# Tuning a minibinder against RfaH

The target is the bacterial transcription antitermination protein RfaH.

Target sequence: MEAAARHWYLVYSKPRQERLALENLARQGYEAYLPLMRHRRRRGRRWVPTIEPMFPRYLFVRLDRLHDNWAPIRSTIGVATLVRFGQEPARVPDDLVVLFQAREDEDGIQRIPPPDFRPGERVRIVDGPFAGYEAIFQARTGKERVEILLRIAGNATRIQIAPGALEPVA

Starting minibinder, 69 residues: QKLSPAAQMLFPEFKYAGVVFGLSLEEVLKILNKYAKEMPEDIRKQLKLVEKELKKFYKKYEKAKKKKQ

Computed backbone of the complex, before any changes:
């Protein structure tokens, strides 16, 4: 086994305390990483942007198995446990963490690519004056443009919209 | 046989990375195999199950992707 290497390890937080765990690990001098994504959620009759953990209750901490003090992690406020593979702390593949970090925008938040929609697929509009309406995906017409068919007052209308303004209907 | 909680978490992490970055199955398995080489035998057995699930996912994912193009 190679000595003196820093790797990413998996931390399980208390419910809805991923940010608190991140802050407290960082305050203790650990290098920690919580992947976040932008998401749109229905709040009443509106769709609002939210920022959520990409992997709920999970975050990463970077440690040198030989030189770092591991003991404070399990007692850190917001942390439920350091996840284990059997008897060993659970390493996360370092290359995955690198990939997640590389996708962050200038605010440090993951952009989830819009789903590739098929022609005829039902979609829901989540932004703009038609938020909450369902439509039929027609085609991608550009990098940031897709065409949908929306029925308004009995009339079918073709609308150009950003793919990020759509979500699949389950 | 049964995946530990840690192994269960690895599947969505690899799935997300593959989809988000457009990695091929080969590229994803290269990352998984590099990681697995450093693991004890009992963990390597669990990682083979993760590999199996990734292969199933990619079969469906690549088929659906071709249909949309």
């Amino acid at each position: 086994m190679e000595a003196a290497a820093r790797h990413w390890y998996l931390v399980y937080s208390k419910p809805r305390q991923e940010r608190l765990a991140l802050e407290n690990l960082a305050r203790q001098g650990y290098e920690a990483y919580l992947p976040l994504m932008r998401h749109r959620r229905r709040r009443g009759r509106r769709w609002v942007p939210t920022i959520e953990p990409m992997f709920p209750r999970y975050l990463f901490v970077r440690l040198d198995r030989l030189h770092d003090n591991w003991a404070p992690i399990r007692s850190t406020i917001g942390v439920a446990t350091l996840v284990r593979f059997g008897q060993e702390p659970a390493r996360v593949p370092d290359d995955l963490v690198v990939l997640f970090q590389a996708r962050e925008d200038e605010d440090g938040i993951q952009r989830i690519p819009p789903p590739d929609f098929r022609p005829g697929e039902r979609v829901r509009i989540v932004d703009g004056p038609f938020a909450g309406y369902e439509a039929i995906f027609q085609a991608r017409t550009g990098k940031e443009r897709v065409e949908i068919l929306l029925r308004i007052a009995g009339n079918a209308t073709r609308i150009q919209i950003a793919p990020g303004a759509l979500e699949p209907v389950a | 046989q049964k995946l530990s909680p840690a192994a269960q978490m690895l599947f969505p992490e690899f799935k997300y990375a593959g989809v988000v970055f457009g990695l091929s199955l080969e590229e994803v398995l290269k990352i998984l195999n590099k990681y697995a080489k450093e693991m004890p035998e009992d963990i390597r057995k669990q990682l083979k199950l993760v590999e199996k699930e990734l292969k199933k996912f990619y079969k469906k994912y690549e088929k659906a992707k071709k249909k949309k193009q």

Every structure and every effect on binding below is computed by a prediction model, and none is measured.

## Design 1: L47Y

Relative to the starting binder, our first reference, L47Y is predicted to disfavor complex formation. The binder's Leu47, in helix 3, has no consistent contact with RfaH, and the variant cannot be placed reliably. Contacts don't explain the loss, though a larger, more polar ring might disturb the binder's own packing.

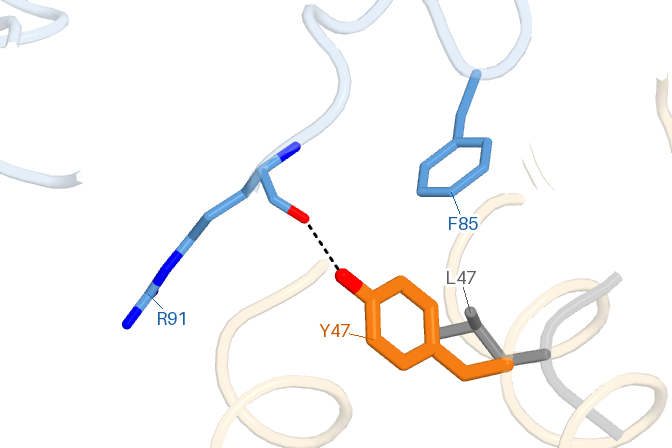
L47Y near RfaH's Phe85 and Arg91, with the old side chain in gray, the new one in orange and target residues in blue. Throughout, dashed lines are the polar contacts of just the one model drawn; the text counts only contacts that most of the models share.

## Design 2: M9F + K68R

With M9F + K68R, the binder is predicted to bind more tightly. In helix 1, Met9 lies against RfaH's Leu10, Phe55 and Tyr58; Phe9 keeps Leu10 and Tyr58. At the end of helix 3, Lys68 rests on the target's Asp116, whereas Arg68 grazes Glu121, Val169 and Ala170.

A rigid ring plausibly suits the hydrophobic patch, and arginine suits acidic neighbors, but their contributions can't be separated. Both carry forward in the new reference.

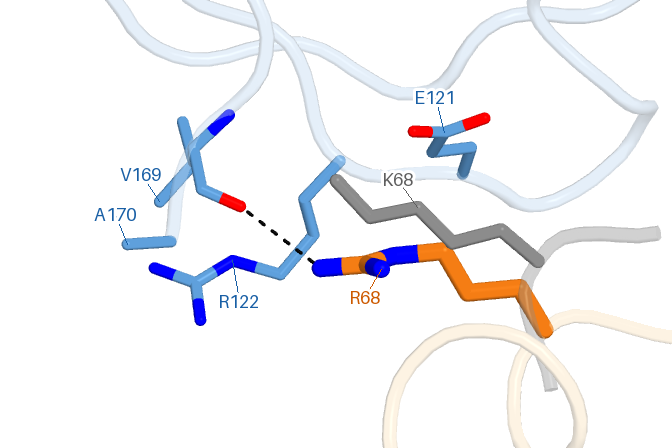
K68R near RfaH's Glu121, Val169 and Ala170, with the old binder overlaid on the new pose.

## Design 3: A7G

Predicted binding after A7G is weaker, and the binder's placement becomes uncertain. Ala7 makes no lasting contact with the target, so the cost may be internal: glycine's flexibility tends to destabilize helices, and this one supplies much of the interface.

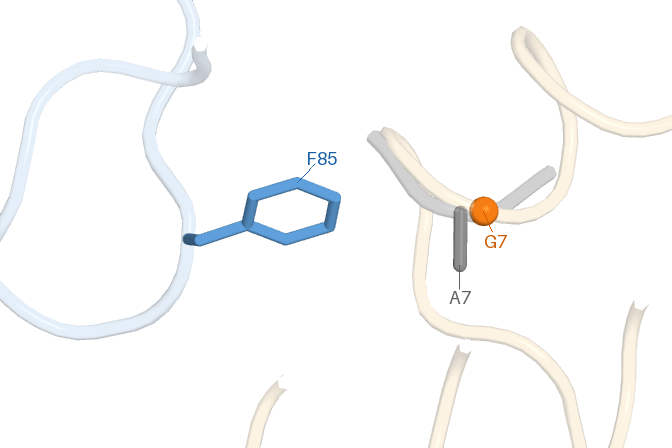
A7G near RfaH's Phe85, with the variant overlaid on the reference pose.

## Design 4: F9P + L10D + F21Y + E38F

Swapped into the reference, F9P + L10D + F21Y + E38F severely impairs modelled binding, leaving no dependable pose. Proline replaces the Phe9 ring and can break helix 1. Aspartate puts a charge where the binder's Leu10 meets RfaH's Phe85 and Pro93. Phe21, against the target's Leu99, Phe100 and Arg103, gains a hydroxyl, and Glu38 in helix 2 gives up the charge that pairs with RfaH's Arg91. With so many suspects, none can be singled out.

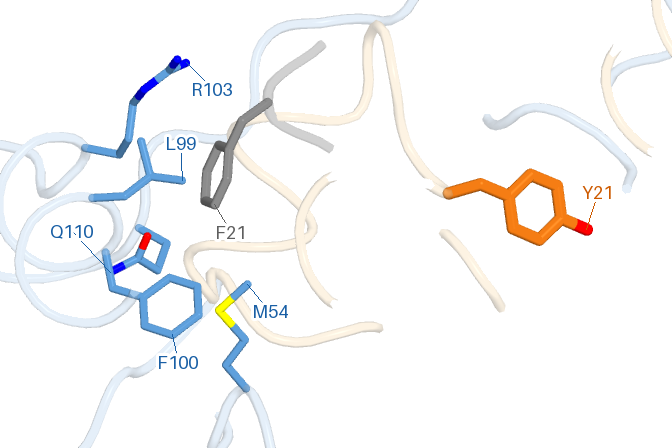
F21Y near RfaH's Leu99, Phe100 and Arg103, with the variant overlaid on the reference pose.

## Design 5: F9M + L10I

The expected effect of F9M + L10I is to weaken binding. Position 9 returns to methionine, removing the ring beside RfaH's Leu10 and Tyr58, while a branched isoleucine takes the spot facing Phe85 and Pro93. Both stay hydrophobic, so shape may be the issue, but the pose is too uncertain to tell.

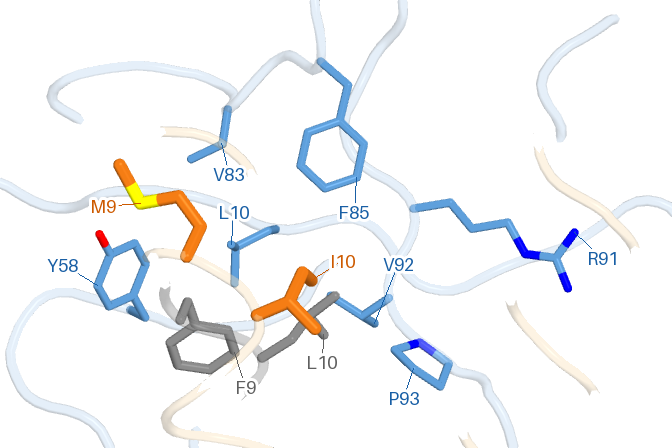
F9M + L10I near RfaH's Leu10, Tyr58, Phe85 and Pro93.

## Design 6: A6G + F9Y

Against the reference, A6G + F9Y is judged far worse in predicted binding, and the model finds no clear placement. Glycine removes the methyl group that Ala6 sets against RfaH's Phe85 and may loosen helix 1. Tyrosine brings a hydroxyl into Phe9's largely nonpolar surroundings. Either could be costly.

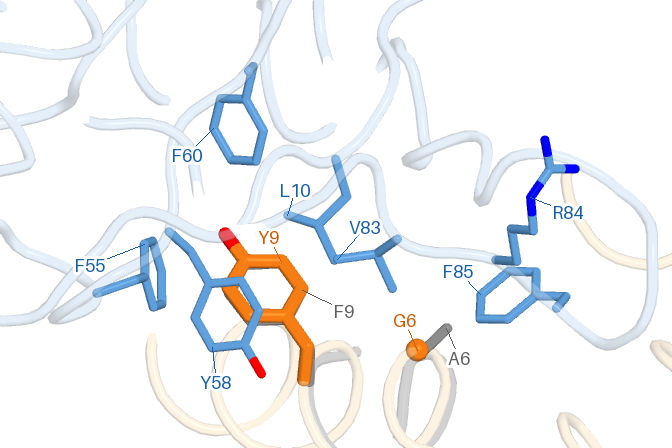
A6G + F9Y near RfaH's Leu10, Tyr58 and Phe85.

## Design 7: F9Y + E38M

Relative to the reference, F9Y + E38M seems to strongly disfavor the computed complex, again with no trustworthy pose. Methionine cannot reproduce Glu38's salt bridge to RfaH's Arg91. Both Tyr9 designs fare very poorly, which hints that the hydroxyl is unwelcome, although each includes a second mutation.

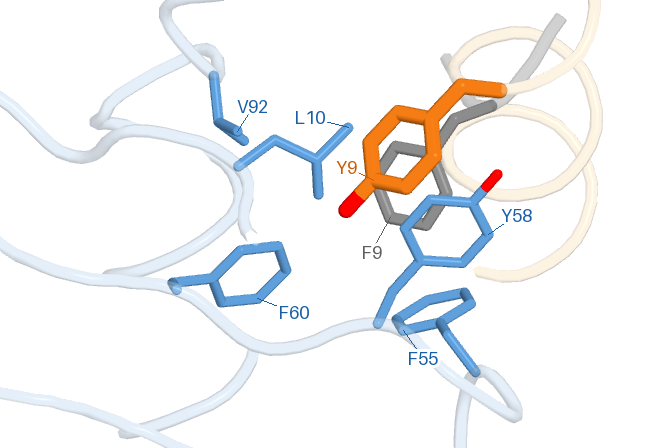
F9Y near RfaH's Leu10, Phe55 and Tyr58, with the variant overlaid on the reference pose.

## Design 8: Q46H

With Q46H, the binder appears to bind less tightly in the prediction. Gln46, in helix 3, has no persistent target contact, and the histidine variant cannot be positioned with confidence. The contacts offer no explanation.

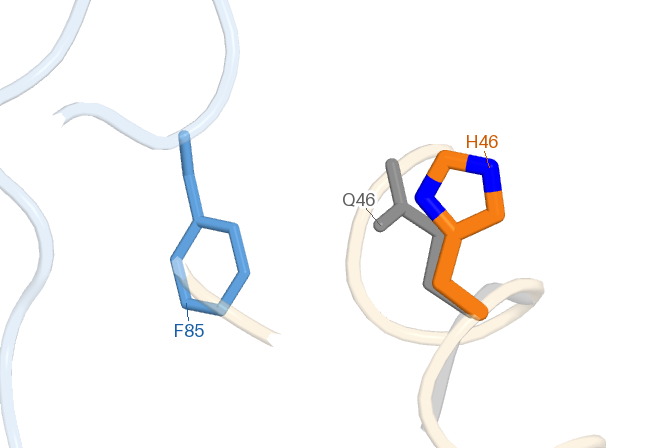
Q46H near RfaH's Phe85, with the variant overlaid on the reference pose.

## Design 9: L10Y

Computed binding after L10Y is much weaker, and the pose is unresolved. The binder's Leu10 nestles against RfaH's Phe85 and Pro93. Because this mutation stands alone, it points directly at the position: a long, flat ring with a polar tip probably fits poorly where a compact aliphatic group sits.

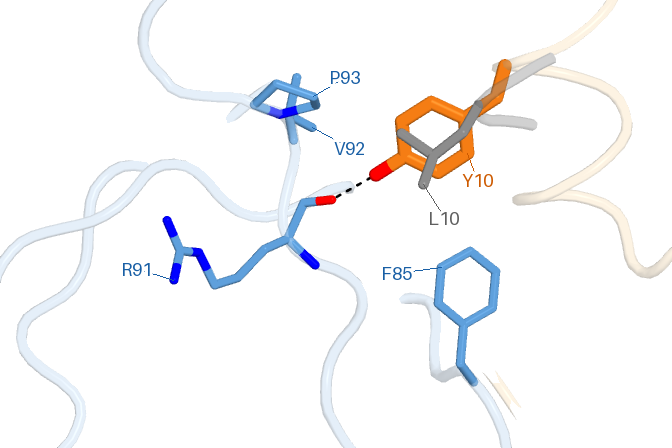
L10Y near RfaH's Phe85, Val92 and Pro93.

## Design 10: A6L + I43Y

Introducing A6L + I43Y leaves predicted binding about the same. Both positions touch RfaH's Phe85 before and after, but the binder shifts, perhaps to accommodate the bulk. Its Leu10 loses the target's Pro93, and its Phe14 loses Pro93 and Leu96. In exchange, binder residues Ile31 and Leu32 reach Pro93, and Val28 reaches Leu96. The trade looks even, and Design 2 remains the reference.

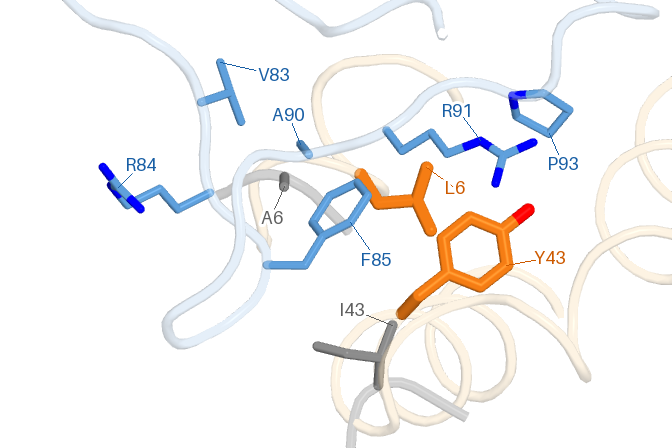
A6L + I43Y near RfaH's Val83, Phe85 and Pro93.

## Design 11: V20T + I43L

What V20T + I43L does to modelled binding is weaken it sharply. Val20, in helix 1, only brushes RfaH's Ile112 and Pro113, and threonine makes it more polar. Leucine reshapes the helix 3 side chain resting on Phe85. With no reliable pose, it is unclear why such modest changes cost so much.

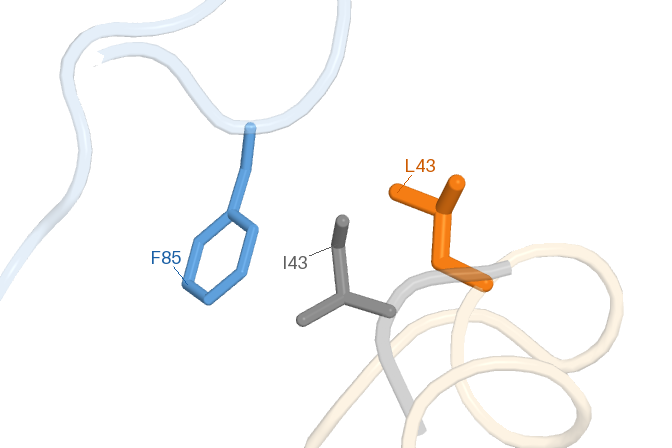
I43L near RfaH's Phe85, with the variant overlaid on the reference pose.

## Design 12: S4H

The S4H variant is judged worse than the reference in expected binding, and its placement is doubtful. Ser4, in the loop before helix 1, has no stable contact with RfaH. Serine often caps the start of a helix, so histidine may cost the binder that support, but this is conjecture.

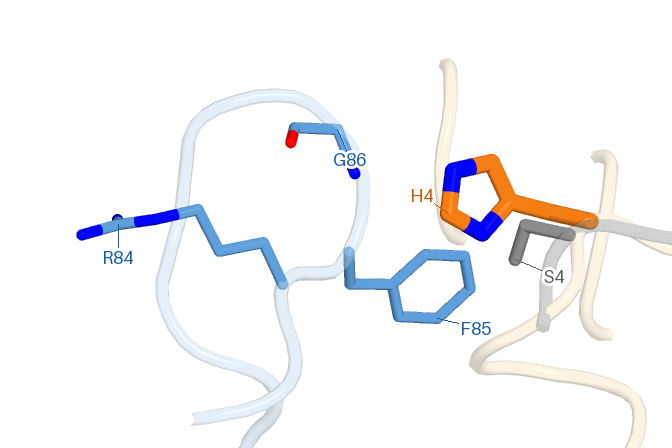
S4H near RfaH's Arg84, Phe85 and Gly86.

## Design 13: P12W + F14K + M39Y + R68F

Relative to the reference, P12W + F14K + M39Y + R68F is predicted to heavily disfavor complex formation, and no convincing pose emerges. Tryptophan adds bulk where Pro12 skims RfaH's Phe55. Lysine puts a charge in place of Phe14's hydrophobic contact with Pro93 and Leu96. Tyrosine replaces the loop methionine lying along the target's Arg91, and phenylalanine removes Arg68's charge near Glu121. F14K looks chemically the most disruptive, but it is never tested alone.

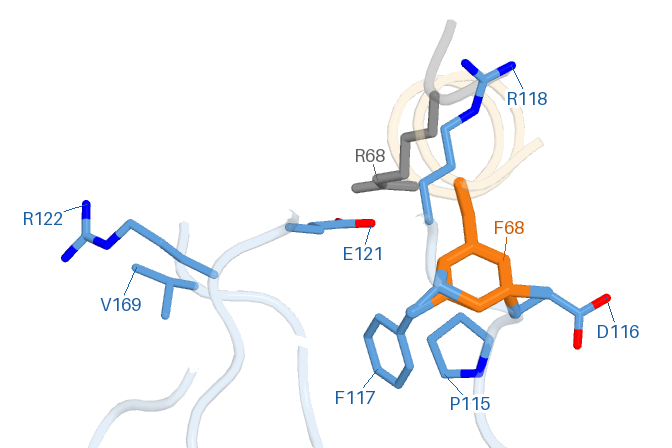
R68F near RfaH's Asp116, Arg118 and Glu121.

## Design 14: P12V

With P12V, the binder is predicted to bind far more tightly. Where Pro12 only skims RfaH's Phe55, Val12 sits firmly against it. Other contacts appear too: the binder's Ala7 meets Phe85, its Leu10 meets Val92, and its Phe21 meets Gln110.

Valine offers a compact hydrophobic surface and restores the backbone NH that proline lacks, which may let helix 1 settle better along the target. This design becomes the reference.

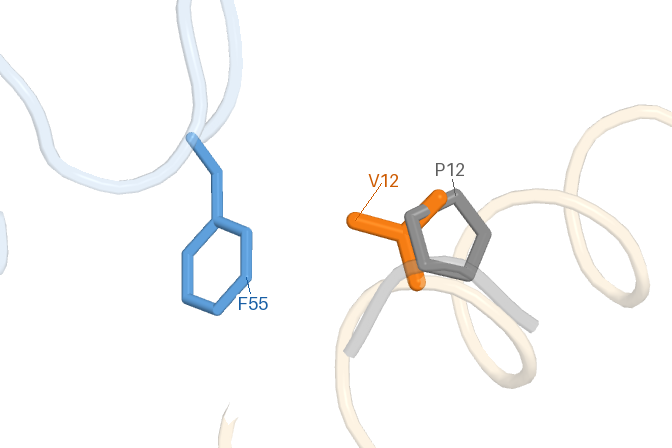
P12V beside RfaH's Phe55.

## Design 15: F21Y

Modelled binding after F21Y is essentially the same. Tyr21 keeps the ring's contacts with RfaH's Met54, Leu99, Phe100, Arg103 and Gln110, but trades a backbone hydrogen bond with Arg103 for a hydrogen bond to Gln110. Elsewhere, the binder's Val20 picks up Ile112, while its Arg68 loses a salt bridge with Glu121. These changes apparently cancel, so Design 14 stays the reference.

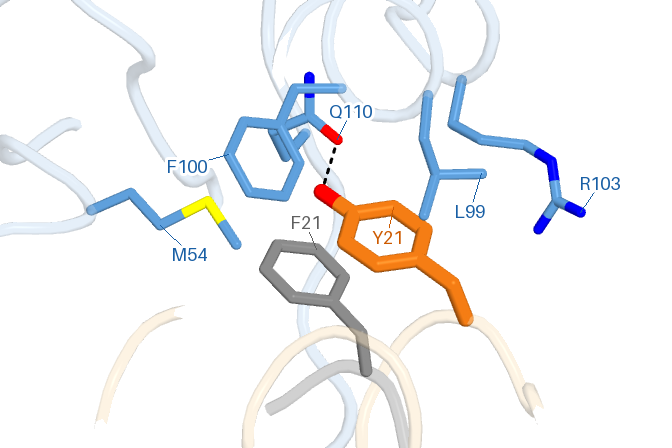
F21Y near RfaH's Met54, Leu99, Phe100, Arg103 and Gln110.

## Design 16: L10I + E13M + F21Y + I43V

Swapped into the reference, L10I + E13M + F21Y + I43V boosts predicted binding. In helix 1, Glu13 lies against RfaH's Phe55, Leu96 and Phe100, an oily setting for a carboxylate. Met13 keeps those neighbors and adds Phe60 and Val92. The binder's Ile10 holds Phe85 and Pro93, though it and Phe9 both lose Val92. Tyr21 again hydrogen-bonds to Gln110, and Val43 stays on Phe85.

E13M is chemically the most appealing explanation, and F21Y was neutral alone, but the gain belongs to the set. All four mutations are kept.

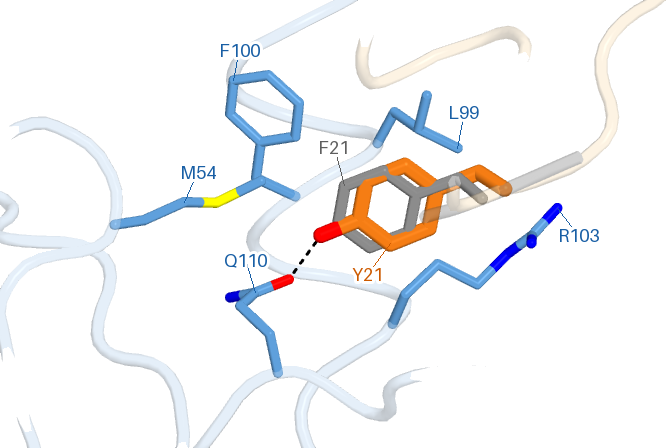
F21Y near RfaH's Met54, Leu99, Phe100, Arg103 and Gln110.

## What RfaH wants from a binder

The best overall is Design 16, carrying M9F + L10I + P12V + E13M + F21Y + I43V + K68R. It has a confidently modelled interface and far better predicted binding than the start.

Final sequence: QKLSPAAQFIFVMFKYAGVVYGLSLEEVLKILNKYAKEMPEDVRKQLKLVEKELKKFYKKYEKAKKKRQ

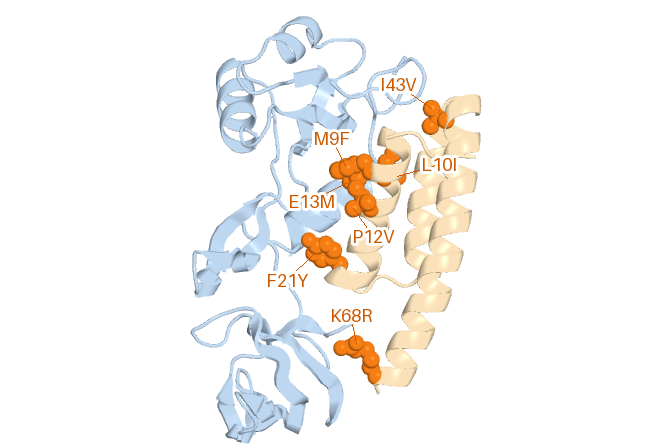
The whole final complex, with RfaH in pale blue, the binder in pale orange and the mutated side chains as orange spheres.

The predictions favor a hydrophobic face on helix 1. The binder's Phe9, Val12, Met13 and Tyr16 surround RfaH's Phe55, with valine in place of proline at 12 the clearest single gain. A compact aliphatic residue at 10 and phenylalanine at 14 cover the target's Pro93. Position 21 takes either phenylalanine or tyrosine against Leu99, Phe100 and Arg103.

RfaH's Phe85 gathers small or aliphatic side chains from binder positions 6, 7, 10, 43 and 47. Helix 2 supplies polar anchors: Lys34 pairs with the target's Asp95, Glu38 pairs with Arg91, and Tyr35 hydrogen-bonds to the Arg91 backbone. Arg68 and Gln69 make backbone hydrogen bonds with RfaH's Arg118. These are features of the final model, and most are untested individually.

The predictions argue against glycine at 7, tyrosine at 10 or 47, and histidine at 4 or 46, so even positions with no steady contact deserve care. More tentatively, since the evidence comes from combinations, they disfavor proline or tyrosine at 9, charges at 10 or 14, and giving up Glu38.